# Side-chain swaps in an antibody Fv against a bacterial ACT domain

The starting design was an antibody Fv modelled on the surface of its target, the ACT domain of Escherichia coli GTP pyrophosphokinase. All structures and effects on binding were computed predictions, not measurements.

Target sequence: VVRVVANDRSGLLRDITTILANEKVNVLGVASRSDTKQQLATIDMTIEIYNLQVLGRVLGKLNQVPDVIDARRLHG

Starting design: VH: EVQLVQSGAEVKKPGSSVKVSCKASGGTFNNYTFSWVRQAPGQGLEWMGGIIPLIDVANYAQKFQGRVTITADESTSTAYMELSSLRSEDTAVYYCARGELERARDAHGLMSWGQGTLVTVSS VL: NFMLTQPHSVSESPGKTVTISCTRSSGSIGDDSVYWYQQRPGSAPTTVIYRNDKRPSGVPDRFSGSIDSSSNSASLTISGLKTEDEADYYCQSYDFSTEYVVFGGGTKLTVL

Modelled complex:
């Protein structure tokens, strides 16, 4: 599972999903929430990764999205 | 102007399957989410599932897991819902609805609704 | 997971104000945005409130939405009631833990 924590702004979800679409990773699930008072978003994505190089590239691109605070792999 | 136009009413026998289409116009198809909501006669709204076409990921309510498949085809701007192993209690109006792929807070709300498709399951 | 509870029915006279409640059973009503849908008899639902308190284009400003953290509820308020407001109204939120959309049971508004 990959978790993205970001400032929840217009276009955020589209930018993140566009990266996944362009990397052609198989996405098995997406769950997203926002703290409406703090305008933060947490987006959990379950993806199939065939090797660690693809994972590293995806995480690197996600961390470069404007308003993303952190993108990381979760254990479990 | 946003329009969601669904396929016509269907009469089905128990044990069969139905596939309802939802053709979207207005905006870029992959910029949205699509959900399917049904309503049995005299009852409330019941969420079945939804899809993010851009990444081809669908989520389903537990009640329908294993019987429902939701797909999307960008080339025709059409979302689909297929429900298998039909029973009489599946008689309902099935709605498609479109949500926004913008903020996380927008992803789960429904902004536009199709006209509905009556599916009648009888022997 | 949680439920959204609405009154089964409410009624009020033309020109008056009605408030329809939507109470969340567990977790915070503020965890995700609340949407409100209007469904006139024989018609598809339409969205009258999005993101807690916003109106889509074409929805009259006599429709308003609000959140009350102390009662863990959302409310739809319709002022200046008209007979055309007679409809079923549904609230909706999202359960992040199950990844399910949750609807309230619906409220029948009668304008007498």
């Amino acid at each position: 599972v990959v978790r993205v924590v970001a400032n929840d702004r217009s276009g955020l979800l589209r930018d993140i999903t566009t990266i996944l679409a362009n990397e052609k990773v198989n996405v098995l699930g997406v769950a997203s929430r926002s703290d409406t008072k703090q305008q933060l978003a947490t987006i959990d994505m379950t993806i199939e990764i065939y090797n660690l190089q693809v994972l590293g590239r995806v995480l690197g691109k996600l961390n470069q999205v404007p308003d993303v605070i952190d993108a990381r792999r979760l254990h479990g | 102007e946003v329009q969601l136009v669904q396929s016509g009413a269907e009469v089905k026998k128990p044990g069969s399957s139905v596939k309802v289409s939802c053709k979207a116009s207005g905006g870029t198809f992959n910029n949205y989410t699509f959900s399917w909501v049904r309503q049995a006669p005299g009852q409330g709204l019941e969420w079945m599932g939804g899809i993010i076409p851009l990444i081809d990921v669908a989520n389903y309510a537990q009640k329908f897991q294993g019987r429902v498949t939701i797909t999307a085809d960008e080339s025709t701007s059409t979302a689909y819902m297929e429900l298998s192993s039909l029973r009489s209690e599946d008689t309902a109006v099935y709605y498609c609805a479109r949500g926004e792929l913008e903020r996380a807070r927008d992803a789960h709300g429904l902004m536009s609704w199709g006209q509905g498709t009556l599916v009648t399951v009888s022997s | 997971n949680f439920m959204l509870t609405q009154p089964h029915s409410v009624s009020e006279s033309p020109g008056k104000t009605v408030t329809i409640s939507c109470t969340r059973s567990s977790g915070s009503i503020g965890d995700d945005s609340v949407y409100w849908y209007q469904q006139r008899p024989g018609s598809a639902p339409t969205t009258v409130i999005y993101r807690n308190d916003k109106r889509p284009s074409g929805v009259p400003d006599r429709f308003s939405g609000s959140i009350d953290s102390s009662s863990n509820s959302a409310s739809l308020t319709i002022s200046g009631l008209k007979t055309e407001d007679e409809a079923d109204y549904y609230c909706q939120s999202y359960d992040f833990s199950t990844e399910y959309v949750v609807f309230g049971g619906g409220t029948k508004l009668t304008v007498l």

Numbering is sequential along each chain. Binder residues are marked heavy or light, and all others belong to the target.

In CDR-H3, heavy Leu101 through Arg105 lay along target Asp8 to Arg14, where a loop entered a helix, and heavy His108 hydrogen-bonded to target Ser32. In CDR-H2, heavy Leu54, Ile55 and Val57 covered target Thr17, Thr18, Ala21, Val27 and Gly29, while heavy Asn59 bonded to the backbone of target Val30. Light Phe96 and Glu99 rested on the target strand spanning Ala31 to Arg33, and the backbone of light Gly30 bonded to target Thr36.

## Design 1

Scored heavy Glu102Ile. Predicted verdict: a large loss against the start. The glutamate had formed a salt bridge with target Arg14 and hydrogen bonds to Ser10 and the Gly11 backbone. Isoleucine kept the main-chain bonds to target Leu12 and Leu13, but its side chain merely leaned on Ser10. Stripping polar partners from this site probably drove the loss.

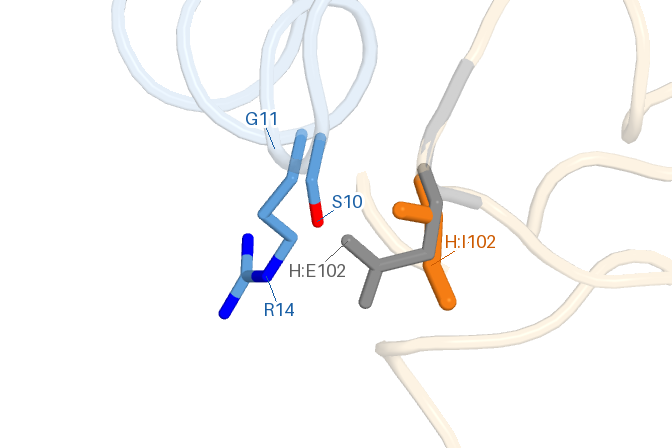
Heavy Glu102Ile beside target Ser10, Gly11 and Arg14, with the old side chain gray, the new one orange and target residues blue. Here and below, any dashes link polar atoms that lie close in one sampled model; the text goes by what most predictions agree on, which may be fewer bonds.

## Design 2

Logged heavy Arg103Ser: predicted binding on par with the start, which was kept. Arginine had lain against target Asp8, Arg9 and Ser10, whereas serine only grazed that loop. The long side chain apparently brought little net benefit.

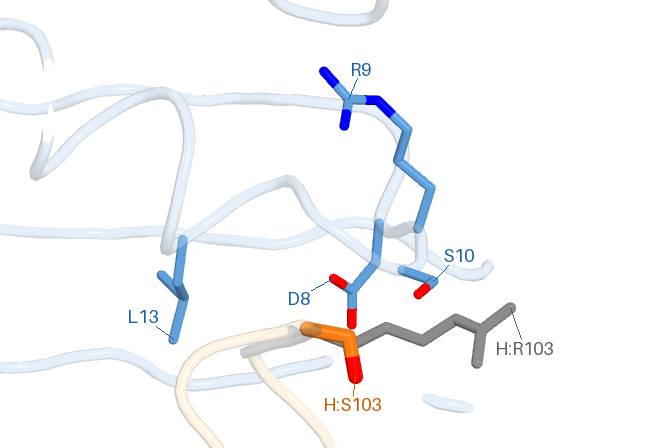
Heavy Arg103Ser with target Asp8, Arg9, Ser10 and Leu13.

## Design 3

Predicted binding after light Glu99Ile was worse than that of the start. Both side chains rested on target Ala31, so that contact did not explain the drop. A branched, nonpolar residue may have suited the position less than a flexible, polar one.

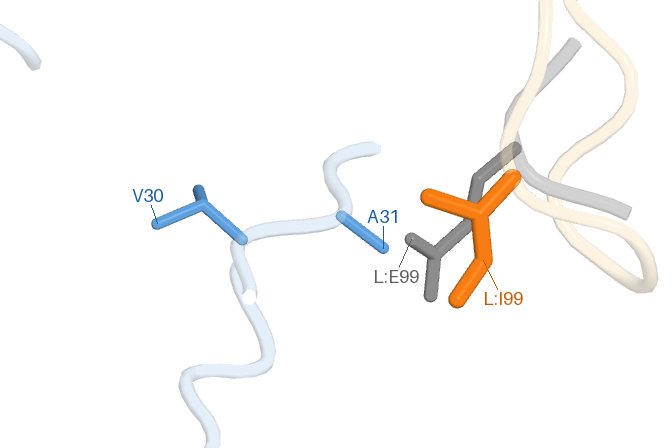
Light Glu99Ile with target Val30 and Ala31.

## Design 4

Scoring heavy Glu102Asp and His108Thr with light Asp32Ser and Glu99Leu suggested poorer predicted binding than the start. Heavy Asp102, one carbon shorter, kept the hydrogen bonds but missed the salt bridge to target Arg14. Heavy Thr108 lost the bond to target Ser32, light Ser32 made no lasting contact, and light Leu99 stayed on target Ala31. Either lost polar link could have mattered.

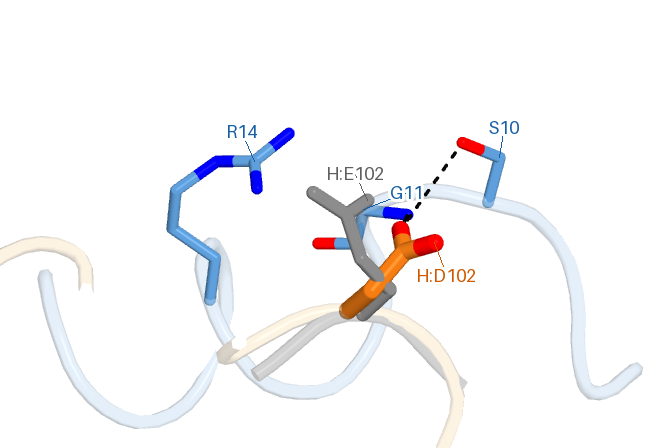
Heavy Glu102Asp with target Ser10, Gly11 and Arg14.

## Design 5

Computed affinity following heavy Val57Leu, Glu102Arg and Arg103Ser with light Phe96Tyr was about unchanged, so the start stayed. Heavy Arg102 held the target only through its backbone, and heavy Ser103 made little contact. Meanwhile, heavy Leu57 spread across target Val27 to Val30, and light Tyr96 bonded to target Asp44. Gains and losses may have cancelled, though their shares could not be separated.

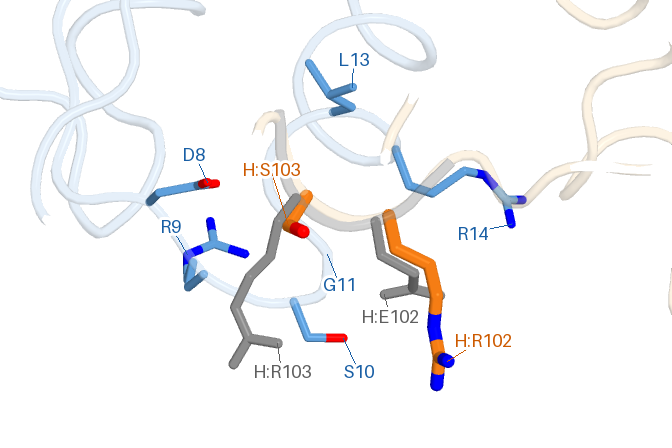
Heavy Glu102Arg and Arg103Ser with target Asp8 to Gly11, Leu13 and Arg14.

## Design 6

According to the model, heavy Ile55Val, Glu102Arg and Arg103Glu with light Tyr94Trp likely diminished binding greatly against the start. The salt bridge to target Arg14 disappeared, and heavy Glu103 brought a negative charge close to target Asp8. Heavy Val55 kept the old contacts, while light Trp94 gained a bond to target Ser32 and heavy His108 lost one. Mismatched charges were a plausible cause.

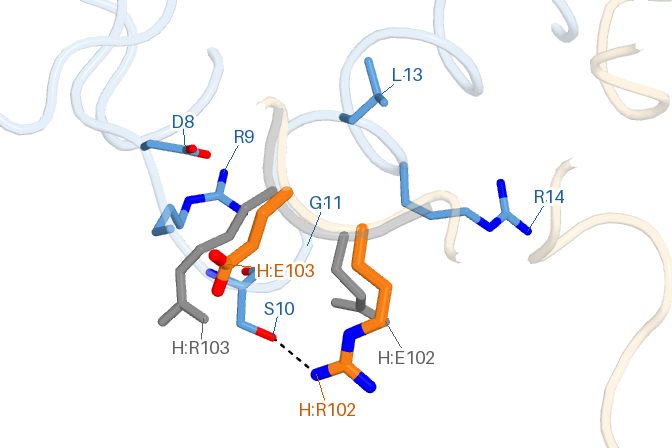
Heavy Glu102Arg and Arg103Glu with target Asp8 to Gly11, Leu13 and Arg14.

## Design 7

Scored heavy Asn59Trp. Predicted verdict: neutral, and the start was retained. Tryptophan preserved the hydrogen bond to the backbone of target Val30 and added packing there. Losses elsewhere, including the bond from heavy His108 to target Ser32, may have offset this.

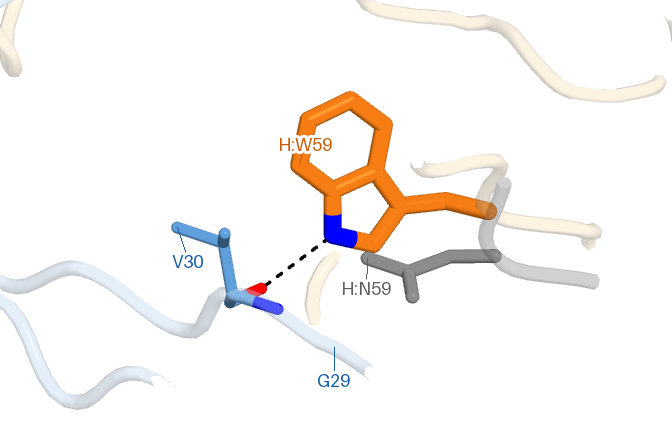
Heavy Asn59Trp with target Gly29 and Val30.

## Design 8

Logged heavy Ala104Glu: predicted to bind more loosely than the start. The backbone bond to target Asp8 survived, and glutamate added hydrogen bonds and packing along target Ser32 to Ser34. However, its carboxylate sat near that of target Asp8. Repulsion, or the cost of fitting a larger polar group there, may have outweighed the new contacts.

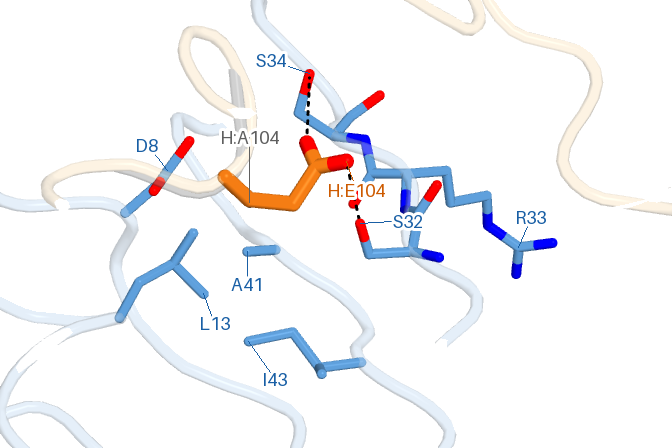
Heavy Ala104Glu with target Asp8, Ser32 to Ser34 and Ala41.

## Design 9

Modelled binding after heavy Glu102Arg alone was worse than that of the start. Main-chain bonds to target Gly11, Leu12 and Leu13 were present, but the side-chain hydrogen bonds and the salt bridge to Arg14 were gone. As with isoleucine, backbone pairing seemed unable to make up for the missing acid.

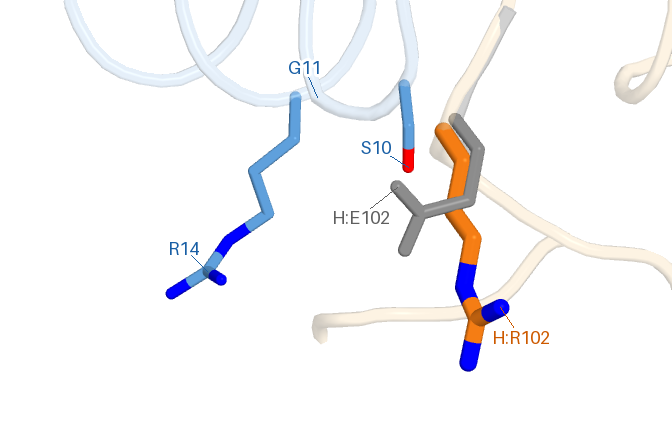
Heavy Glu102Arg with target Ser10, Gly11 and Arg14.

## Design 10

Scoring heavy Arg103Thr suggested slightly better predicted binding, making this the best design so far. Threonine rested on target Arg9 alone, giving up Asp8 and Ser10, while heavy Ala104 settled against target Ala41. Removing a positive charge beside target Arg9 might have helped, but serine had done that without a gain, so threonine's retained packing perhaps contributed.

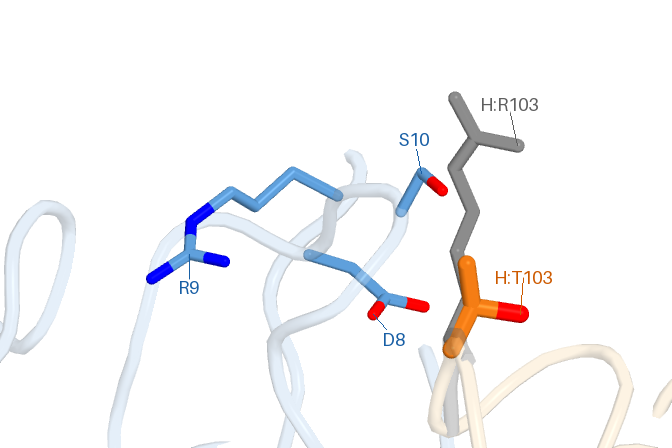
Heavy Arg103Thr with target Asp8, Arg9 and Ser10.

## Design 11

Predicted affinity following heavy Ala104Lys was probably lower than that of design 10. Lysine lay along target Asp8 and Arg9 and bonded to Gln39, but gave up alanine's backbone bond to Asp8 and its contact with Ala41. Heavy Glu102 also lost its bond to target Ser10, suggesting that the loop had shifted to make room.

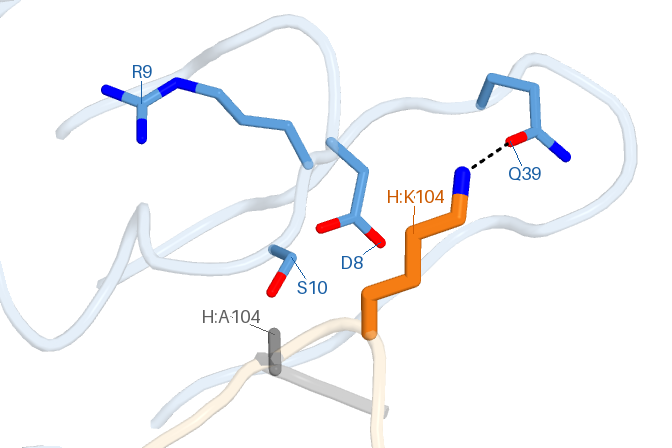
Heavy Ala104Lys, with the old binder laid onto the new pose, beside target Asp8, Arg9, Ser10 and Gln39.

## Design 12

According to the model, light Phe96Glu likely had little effect on binding, and design 10 stayed. The ring had covered target Ala31, Ser32, Arg33 and Asp44. Glutamate instead lay against target Arg33 and Ser34 and bonded to the latter's backbone, apparently an even trade.

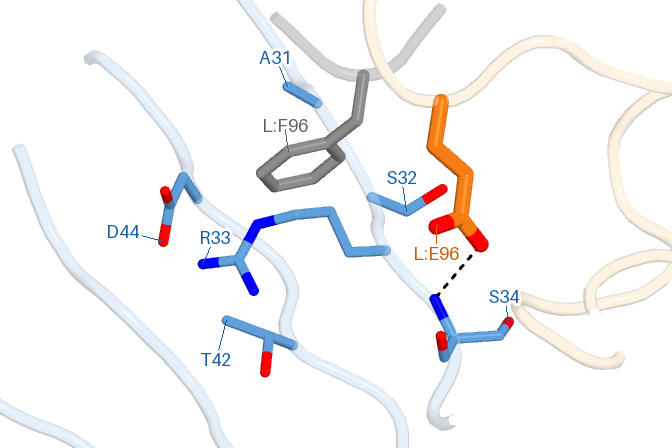
Light Phe96Glu with target Ala31 to Ser34 and Asp44.

## Design 13

Scored heavy Ala104Ser. Predicted verdict: a large loss against design 10. Serine added a hydrogen bond to target Asp8 but lost the packing on Ala41, and CDR-H2 lost contacts with target Leu20, Leu28 and Val30. The site seemed to prefer a plain methyl group, although the contacts did not fully explain so large a drop.

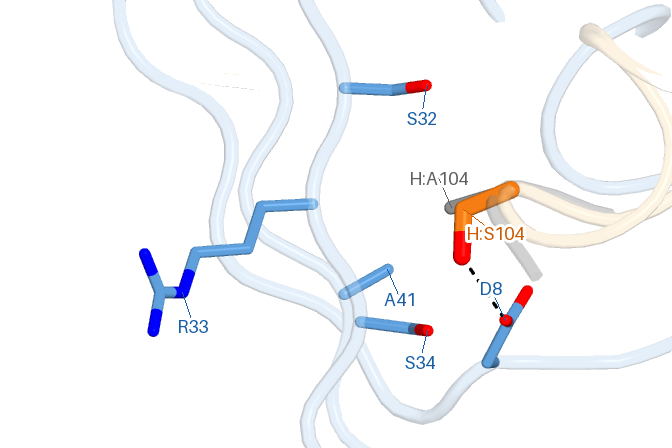
Heavy Ala104Ser with target Asp8, Ser32 to Ser34 and Ala41.

## Design 14

Logged light Glu99Gln: predicted to bind more tightly than design 10. The swap joined heavy Thr103 in the best design so far. Glutamine touched target Ala31 just as glutamate had, and light Arg24 drew near the like-charged target Arg33, so the contacts offered no clear explanation. Given isoleucine's result, shedding the charge while keeping a polar side chain of similar shape may have helped.

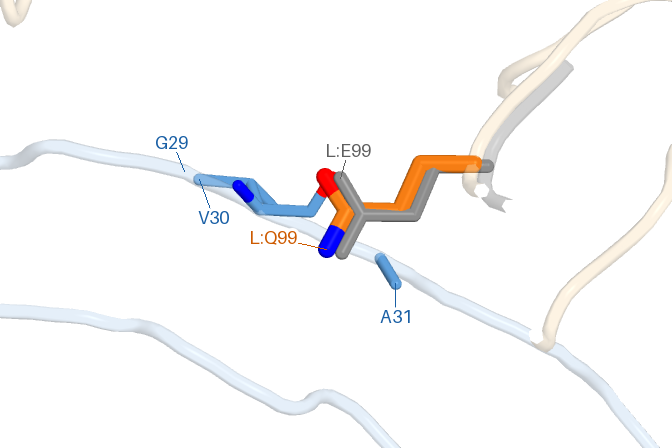
Light Glu99Gln with target Gly29, Val30 and Ala31.

## Design 15

Predicted binding after light Phe96Asp was on par with that of design 14, which was kept. Of the ring's partners, aspartate retained only target Arg33. As with glutamate, an acid near that arginine may have compensated for lost packing, though no salt bridge appeared.

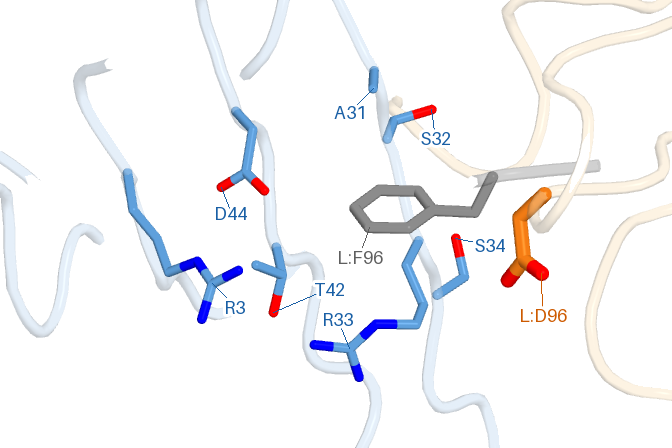
Light Phe96Asp with target Arg3, Ala31 to Ser34 and Asp44.

## Design 16

Scoring light Phe96Tyr suggested poorer predicted binding than design 14. Tyrosine stayed on target Ala31 to Arg33 and hydrogen-bonded to Asp44, a bond that may not have repaid the cost of removing water from both groups. CDR-H2 lost some packing, but the same losses had accompanied both neutral swaps here, so the cause remained unclear.

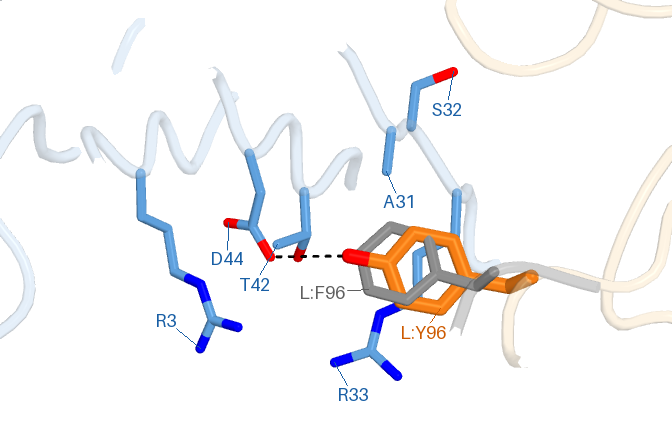
Light Phe96Tyr with target Arg3, Ala31 to Arg33 and Asp44.

## Design 17

Computed affinity following heavy His108Asn was about unchanged, leaving design 14 in place. Histidine had bonded to both the backbone and side chain of target Ser32. Asparagine kept the backbone bond, which seemed sufficient alongside new packing elsewhere.

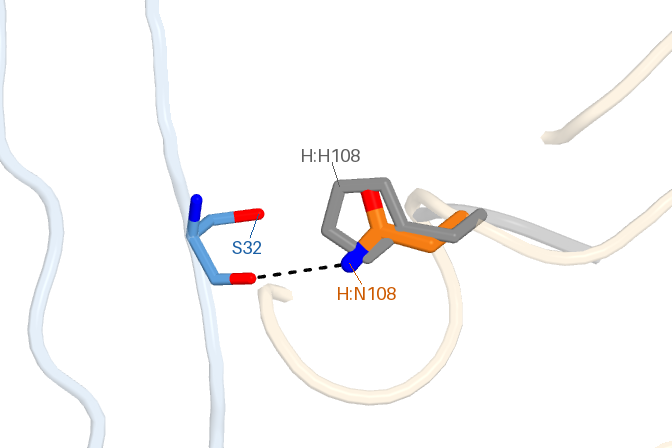
Heavy His108Asn with target Ser32.

## Design 18

According to the model, heavy Val57Thr and Thr103Ser with light Gly30Asp and Asp53Ser likely enhanced binding over design 14, and all four were carried forward. Heavy Thr57, shaped like valine, stayed on target Val27 and Gly29, lost Leu28 and added a hydrogen bond to the Val27 backbone. Heavy Ser103 and light Asp30 only brushed the target, and light Ser53 made no lasting contact. The unchanged light Asp31 gained a salt bridge to target Arg33. Both new polar links were plausible contributors, but no single swap could be credited.

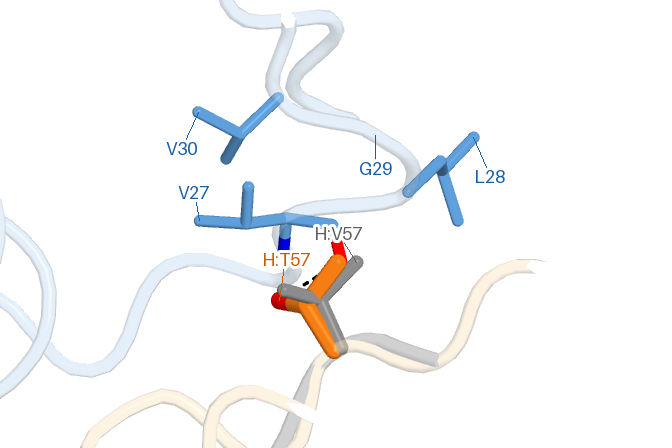
Heavy Val57Thr with target Val27 to Val30.

## Design 19

Scored heavy Leu101Thr and Arg105Asn with light Asp32Ile and Phe96Val. Predicted verdict: a large loss against design 18. Previously, heavy Leu101 had rested on target Leu13, the heavy Arg105 backbone had bonded to target Asp8, and light Phe96 had covered the target strand that light Asp32 skimmed. The model could not place the new binder reliably, so the loss could not be traced to particular contacts.

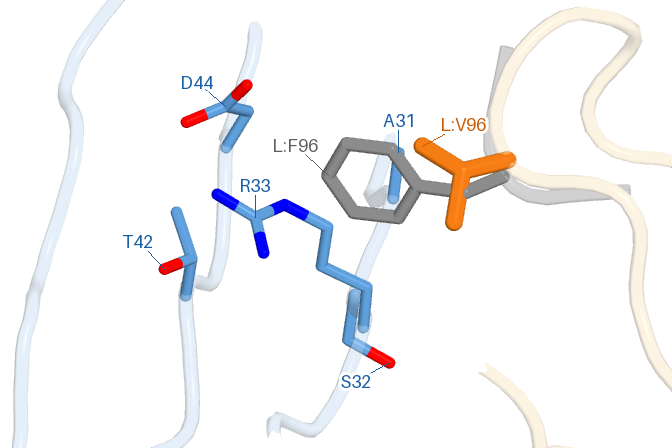
Light Phe96Val with target Ala31 to Arg33, Thr42 and Asp44.

## The final design

Design 18 was the best overall, with far better predicted binding than the start and a confidently modelled interface. It differed by heavy Val57Thr and Arg103Ser and light Gly30Asp, Asp53Ser and Glu99Gln.

Final sequence: VH: EVQLVQSGAEVKKPGSSVKVSCKASGGTFNNYTFSWVRQAPGQGLEWMGGIIPLIDTANYAQKFQGRVTITADESTSTAYMELSSLRSEDTAVYYCARGELESARDAHGLMSWGQGTLVTVSS VL: NFMLTQPHSVSESPGKTVTISCTRSSGSIDDDSVYWYQQRPGSAPTTVIYRNSKRPSGVPDRFSGSIDSSSNSASLTISGLKTEDEADYYCQSYDFSTQYVVFGGGTKLTVL

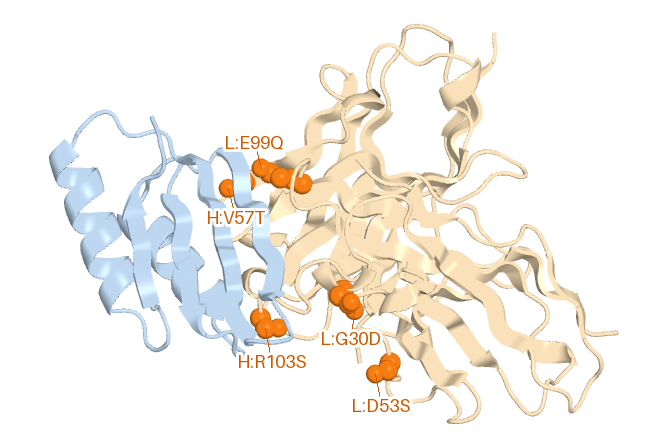
The final complex, with the target pale blue, the binder pale orange and side chains that differ from the start as orange spheres.

## What this target wants from a binder

The predictions favored glutamate at heavy 102, long enough to reach target Arg14 while bonding to Ser10 and Gly11. They also favored alanine at heavy 104, with its backbone bonded to target Asp8. Between them, a small threonine or serine sufficed at heavy 103, and histidine or asparagine at heavy 108 served target Ser32.

In the best model, nonpolar heavy Ile52, Leu54, Ile55 and Leu101 covered the target's helix and neighboring strand, though none was swapped alone. Glutamine was preferred at light 99. Heavy Thr57 and the salt bridge from light Asp31 to target Arg33 were supported only as part of a combined change. Light 96 accepted phenylalanine or an acid.

The predictions argued against removing the heavy 102 acid, enlarging heavy 104 with a polar or charged group, and placing isoleucine at light 99 or tyrosine at light 96. An extra hydrogen bond was not enough on its own, since several designs gained one and were still predicted to bind worse.